The target is a lipocalin/cytosolic fatty-acid binding domain-containing protein from Aphidius gifuensis.

Target sequence: MYANTLAQIPIFEDPQISPMENFDKSQYIGDWYEIARIPNIFELGQKCSTFTYKLNERKGSLFEVITTKSEITNKIHKQIAINSPARDQPASVFNVYYAWLIKIGKLTILSTDYKNYAVKTLVTPLIGTSRLQMAWILSRNPTLSSEYHQLAEDVLRANNISPATLKPTNQIDC

Starting binder: MEEEKEFIKLMLMALFIMLKMQEKRLERILKNNISDDDDDDDDDDFYDFTPEEMKEILQQLRSMIEYMYEAYMKLS

In silico complex, binder last:
């Protein structure tokens, strides 16, 4: 049974989320460990997920490399997305282009202190008004203290994302 | 077979196809002229990269394709 294949349920209205105010992408760059995720098609059967961001200063976009390890084969997979600033939106809102040209949705940074934790969500349109919502808790370290983890869960709840839909990411034997 | 599982397989297949198209586009750019674009300049981000960076991007793109194939086969 694929436990991960049952996690994403389409939503039919724009999610009620509040983008982080005064987001500074220059402090967001570098490496982040994935602590928890809503199971999604980009990470099926994957552990040890990390996100690495570089700033394209000319375009103001973030070059995103997602690195994962297969729980079955132990192969390392890398996936690339461009996070491009969204017009008429706060600095914490991006259009996400998977493999440079495939627009897959809007990414919103909900909260980060840049040095410890981050919470982000991606909304992917489907057919009609349906969409999928994904979310992540990130940490600058492979673990996250219970204090920061609780703070991240509070951010999710404040943004109408149930923390119970997120599953812990295995960060062992990477 | 489960309808949710088939929906996810369709999404993976669609992404796989789009990734293969991107792979072919990048291979064409590298084969024809790494520092020169013969066509109209309608490419977005590729012309900002050096040939060595584009080769690394191609390798990463192939890794993305491998992931999609692995994920699709796991659901089969």

Every structure here, and every gain, loss or tie, is computed rather than measured.

## Step 1: E4Q + E53K

In the binder's first helix, E4 rests against target L6, while E53 in the second helix has no lasting contact. The pair ranks higher and becomes the parent, the design that further replacements build on. Q4 hydrogen-bonds to the backbone of target L6 and Q8, and K53 stays free, so the new amide may explain the gain, though it is not tested alone.

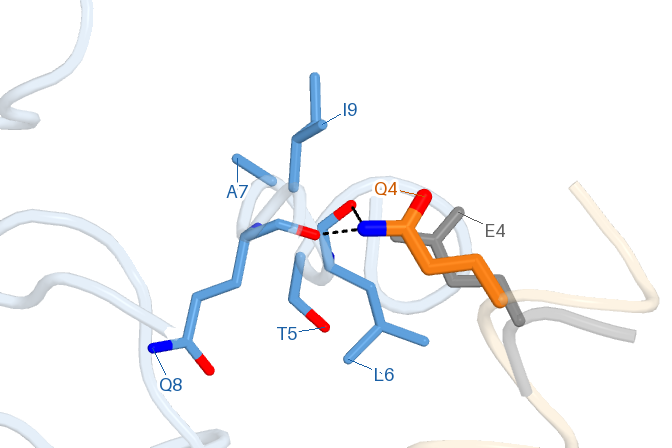
E4Q near target L6 and Q8, with the old side chain gray, the new one orange and target residues blue. In every panel, a dashed line is a polar contact in that particular model; some don't hold up in repeat predictions, and the text doesn't count them.

## Step 2: L15A + L61R + K74E

Binder L15 touches target F42, L61 touches W100, and K74 touches Y2 and I72. The variant ranks far lower than the parent and has no reliable bound structure. Shrinking one leucine and swapping another for a charge plausibly spoils packing against the target's aromatic rings.

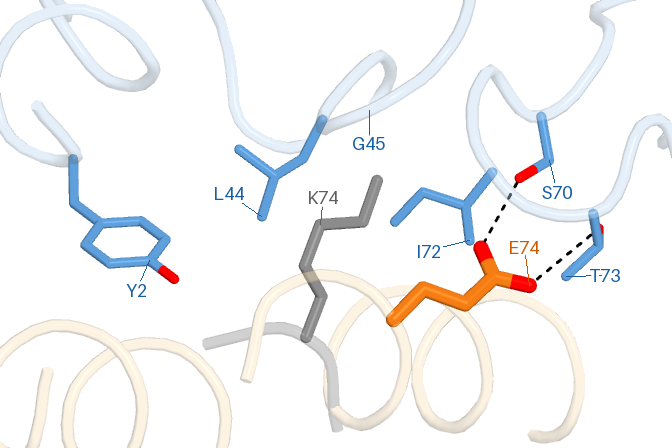
K74E beside target Y2 and I72.

## Step 3: Q4M + Y67F

Q4 bonds to the target backbone at L6 and Q8, and Y67 does so from I41 through L44. These replacements are predicted to weaken binding greatly. F67 keeps most ring contacts but lacks the hydroxyl, and M4 only grazes target Q8. Losing both sets of hydrogen bonds without compensation is the likely cost.

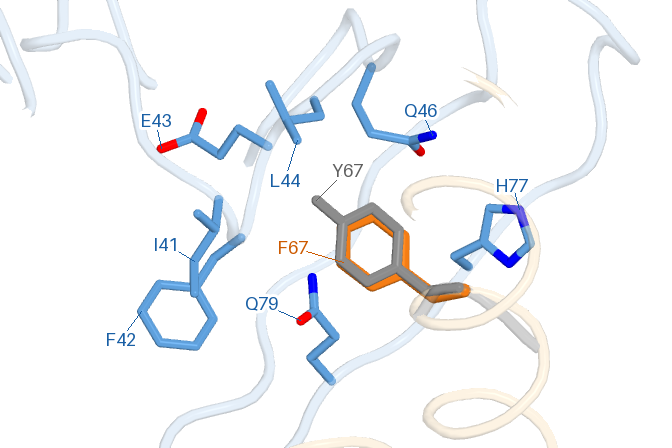
Y67F with target I41 through L44, Q46 and H77.

## Step 4: L12M + L61R + M64T

L12 brushes target I41 and L44, L61 meets W100, and M64 lies against Q79, I80, Y98 and A99. The design ranks much lower and cannot be placed with confidence. L61R recurs from step 2, suggesting that charge suits this site poorly, but neither step isolates it.

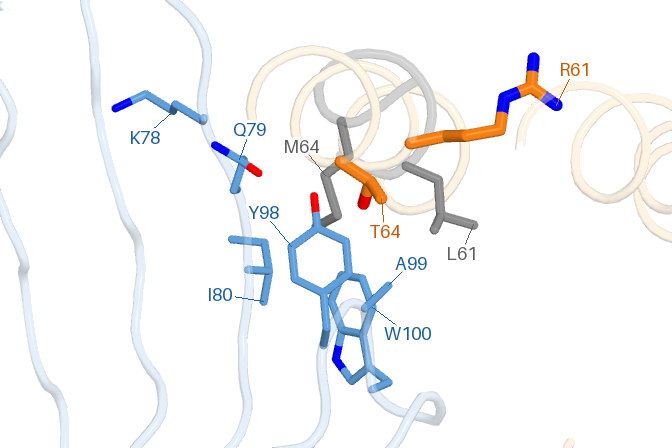
M64T and L61R laid onto the parent's pose, near target Y98 and W100.

## Step 5: Q4N + Y67S

The two binder residues changed in step 3, both bonded to target backbone, now become shorter polar ones. Predicted binding weakens sharply, and no dependable pose emerges. Asparagine and serine can form hydrogen bonds but may not reach the same partners.

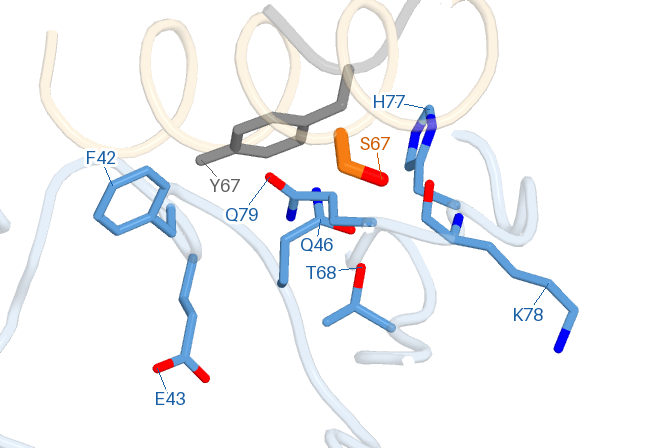
Y67S overlaid on the parent's pose, near target F42, E43 and Q46.

## Step 6: F7K + L19M + E66G

F7 contacts target L126, L19 contacts Y98, and E66 forms a salt bridge with target K75. This set ranks far lower, leaving the binding geometry uncertain. Charge at a nonpolar contact, a missing salt bridge and a helix-loosening glycine could each contribute.

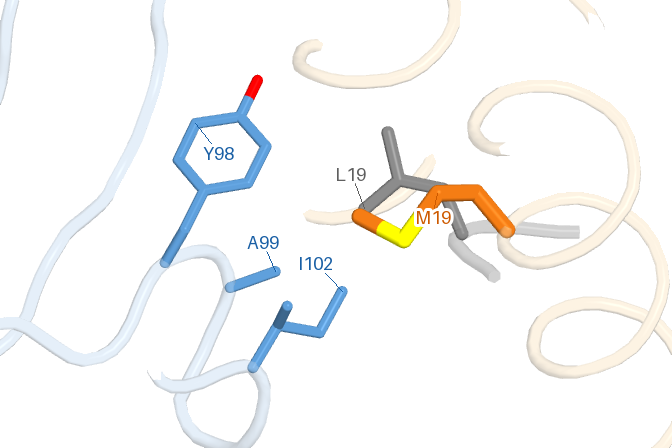
L19M on the parent's pose, beside target Y98, A99 and I102.

## Step 7: Q22D + E70M + K74T

Q22 bonds to the backbone of target A99, E70 bonds to target S70 and H77, and K74 lies against Y2 and I72. Binding is predicted to be much weaker. No trustworthy structure results, so lost hydrogen bonds are only a suspected cause.

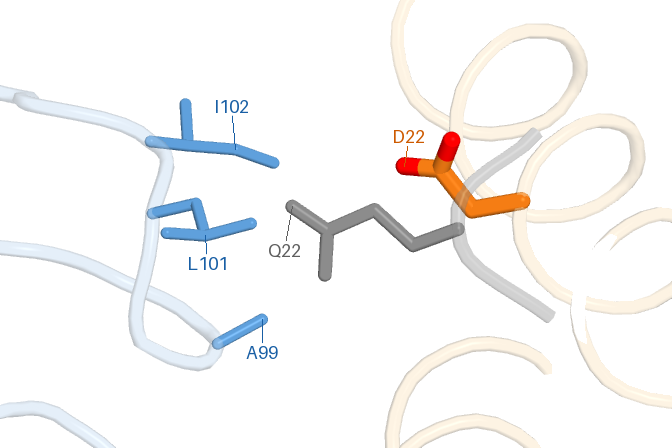
Q22D on the parent's pose, near target A99, L101 and I102.

## Step 8: S63A

This replacement removes only a hydroxyl, which bonds to the backbone of target K78. It ranks far lower, with no convincing placement on the target. The bond may matter in this particular parent, although one contact hardly explains so large a drop.

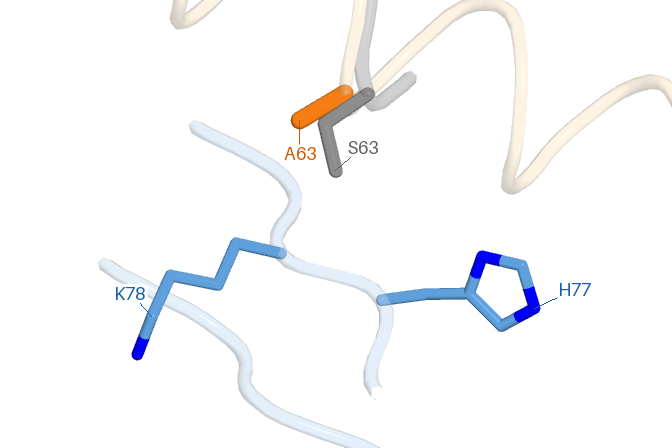
S63A on the parent's pose, next to target H77 and K78.

## Step 9: F16Y + M64F

F16 has no regular partner, whereas M64 sits among target Q79, I80, Y98 and A99. The pair is predicted to weaken binding severely, and its pose is unresolved. A rigid ring may be too bulky at position 64.

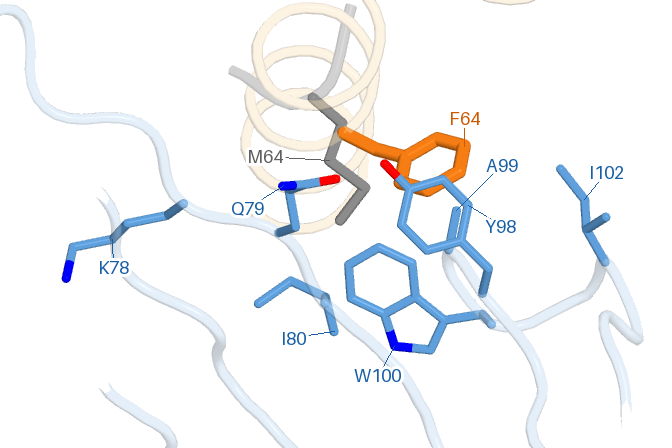
M64F on the parent's pose, among target Q79, I80, Y98 and A99.

## Step 10: L15F + E56M

L15 leans on target F42, and E56 makes no lasting contact. The variant ranks higher and is the new parent. F15 stays on F42, and M56 reaches target W100. The binder shifts, bringing F7 onto target P10 and L132, while Q60 and L61 leave W100 and S63 loses its bond. Added nonpolar surface against aromatic rings probably helps.

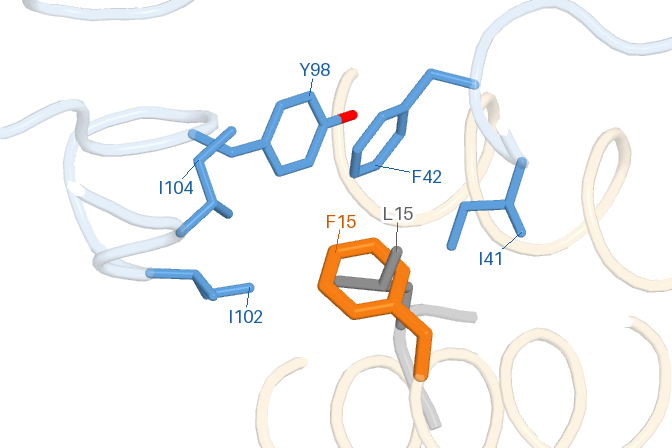
L15F near target F42, Y98 and I102.

## Step 11: E2Y + F15D + L75I

E2 has no steady partner, F15 sits on target F42, and L75 skims target L44. The result ranks far lower and gives no credible complex. Aspartate is the chief suspect, since burying a charge beside F42 should be costly.

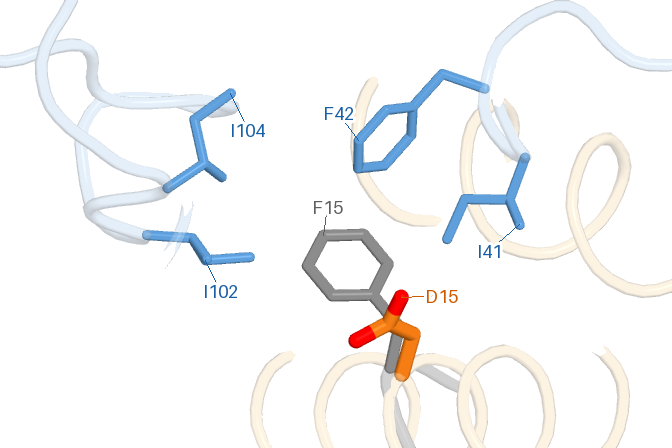
F15D beside target I41, F42 and I102.

## Step 12: K53Y + M68F

In this parent, K53 lies on target W100 and M68 on I41 and F42. The replacements are predicted to weaken binding. Y53 hydrogen-bonds to W100 and F68 touches F42 and Y98, but binder Q60 loses its bonds to target I80 and Y98. That loss may outweigh the local gains.

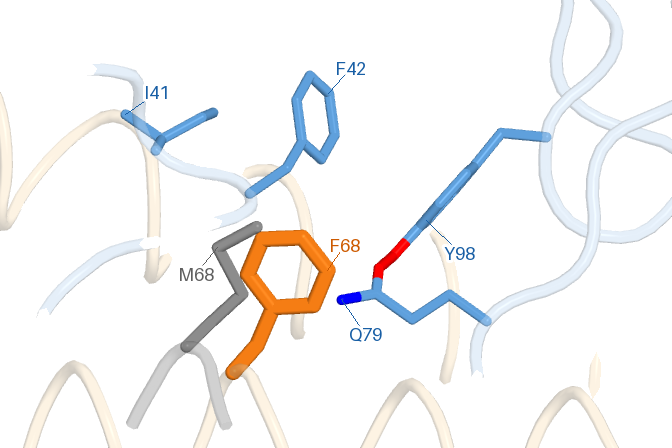
M68F among target I41, F42 and Y98.

## Step 13: F7L + I8A + K53I

F7 contacts target P10 and L132, I8 contacts I41, and K53 contacts W100. This design ranks lower. L7 and A8 scarcely reach the target, I53 leaves W100, and binder Q60 again loses its bonds. Thinner packing along both helices is a likely reason.

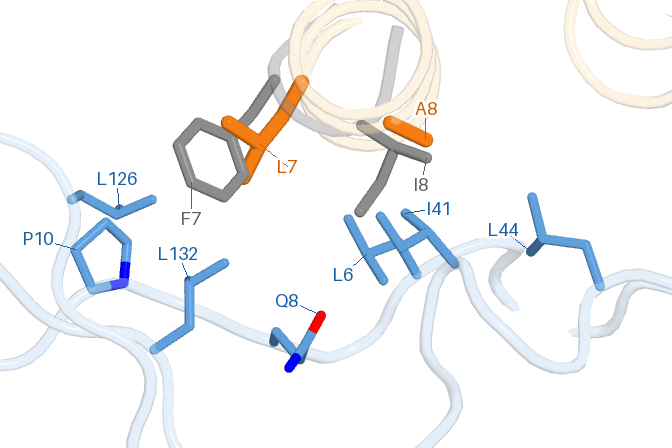
F7L and I8A near target P10, I41 and L132.

## Step 14: M64G

M64, in the second helix, now rests on target Q79 and Y98. Removing its side chain is predicted to strengthen binding, and this variant becomes the parent. G64 hardly touches Y98, but binder F15 gains target I41 and Y98, and L19 gains I102. Glycine usually destabilizes a helix, yet here the freed space may let the first helix settle closer.

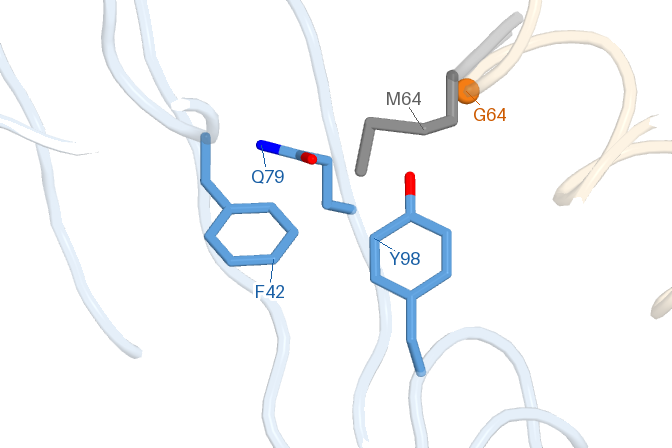
M64G with target F42, Q79 and Y98.

## Step 15: I57A + Q60S + Y67V

I57 touches target W100 and L101. Q60 bonds to the target backbone at K78, and Y67 from I41 through L44. The trio ranks higher and is carried forward.

A57 fits against target A99 and W100, and S60 hydrogen-bonds to Y98 and the I80 backbone. V67 gives up the tyrosine's bonds but still touches target Q46 and H77. Elsewhere, binder M11, F49 and L61 gain packing. A closer fit may compensate for the tyrosine, unlike in steps 3 and 5, though no single replacement can be credited.

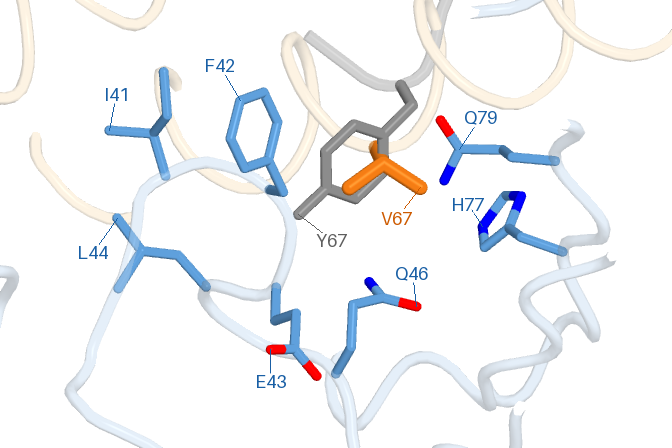
Y67V beside target F42, Q46 and H77.

## Step 16: D45K + S63A + A71G

D45, in the binder's loop, has no stable contact. S63 bonds to the backbone of target K78, and A71 touches target L44. Predicted binding is essentially unchanged, so the parent stays. A63 and G71 make only glancing contacts, perhaps offset by a new salt bridge from binder K74 to target E71.

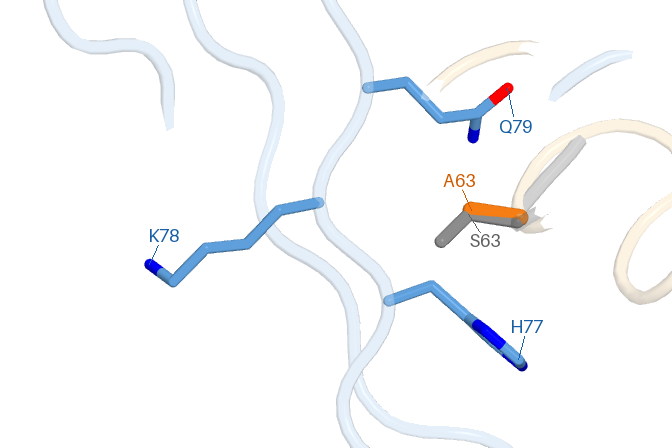
S63A near target H77, K78 and Q79.

## Step 17: L61I + K74A

L61 lies against target Y98, and K74 against I72. The variant ranks about level with the parent and is not kept. I61 meets target A99 instead, and A74 nearly loses I72. Isoleucine preserves the nonpolar character, and the lysine's contact seems dispensable here.

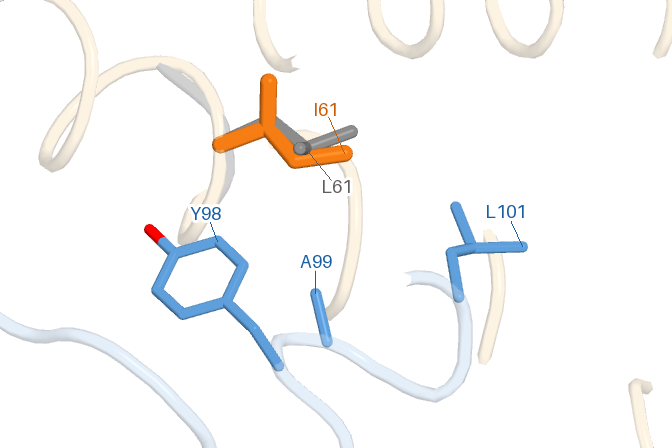
L61I with target Y98, A99 and L101.

## Step 18: S63A

The serine bonded to the backbone of target K78 is again replaced alone. The ranking hardly moves, and the parent is retained. A63 just brushes target H77, K78 and Q79. The same replacement ranks far lower in step 8, so contacts acquired since, perhaps those of S60, appear to make this bond unnecessary.

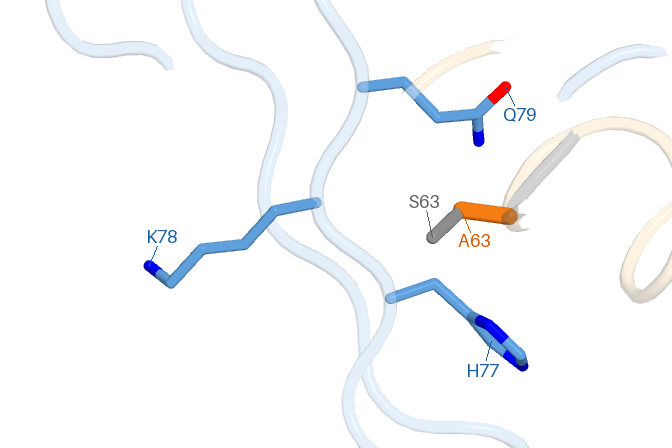
S63A alongside target H77, K78 and Q79.

## What the target wants

The best design comes from step 15 and ranks far higher than the start, with a confidently predicted interface. It carries E4Q + L15F + E53K + E56M + I57A + Q60S + M64G + Y67V.

Final binder: MEEQKEFIKLMLMAFFIMLKMQEKRLERILKNNISDDDDDDDDDDFYDFTPEKMKMALQSLRSGIEVMYEAYMKLS

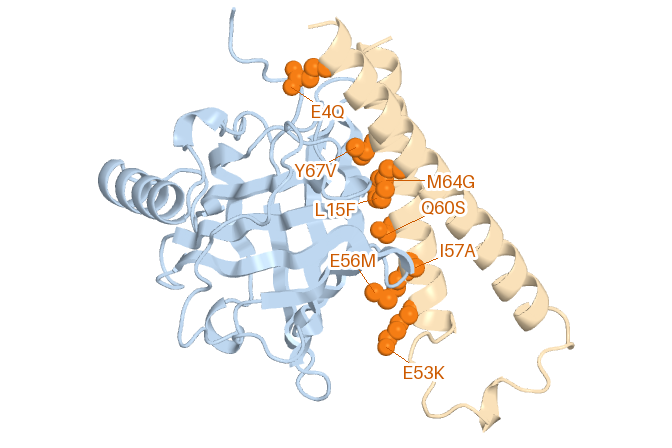
The final complex, with the target pale blue, the binder pale orange and side chains that differ from the start as orange spheres.

The predictions favor a large nonpolar face on the binder's first helix. F7, I8 and M11 cover target P10, L6 and I41, while F15 meets F42, Y98 and I102. An amide at position 4 adds hydrogen bonding near the target's N-terminus. Binder F49, K53 and M56 supply a ring and long side chains around target W100.

In the middle of the second helix, they favor small residues (A57, hydrogen-bonding S60 and G64) facing target Q79, I80 and Y98 through W100, with leucine or isoleucine at 61. Valine serves at 67 alongside A57 and S60. Binder E66 and E70 provide polar contacts to target K75 and H77, though neither is tested alone.

The predictions disfavor designs with charge at binder positions 7, 15 or 61, a ring at 64, or reduced packing at 7 and 8, although this evidence comes from combined replacements. Hydrogen bonds at 63 and 67 appear safe to give up only when the surrounding interface compensates.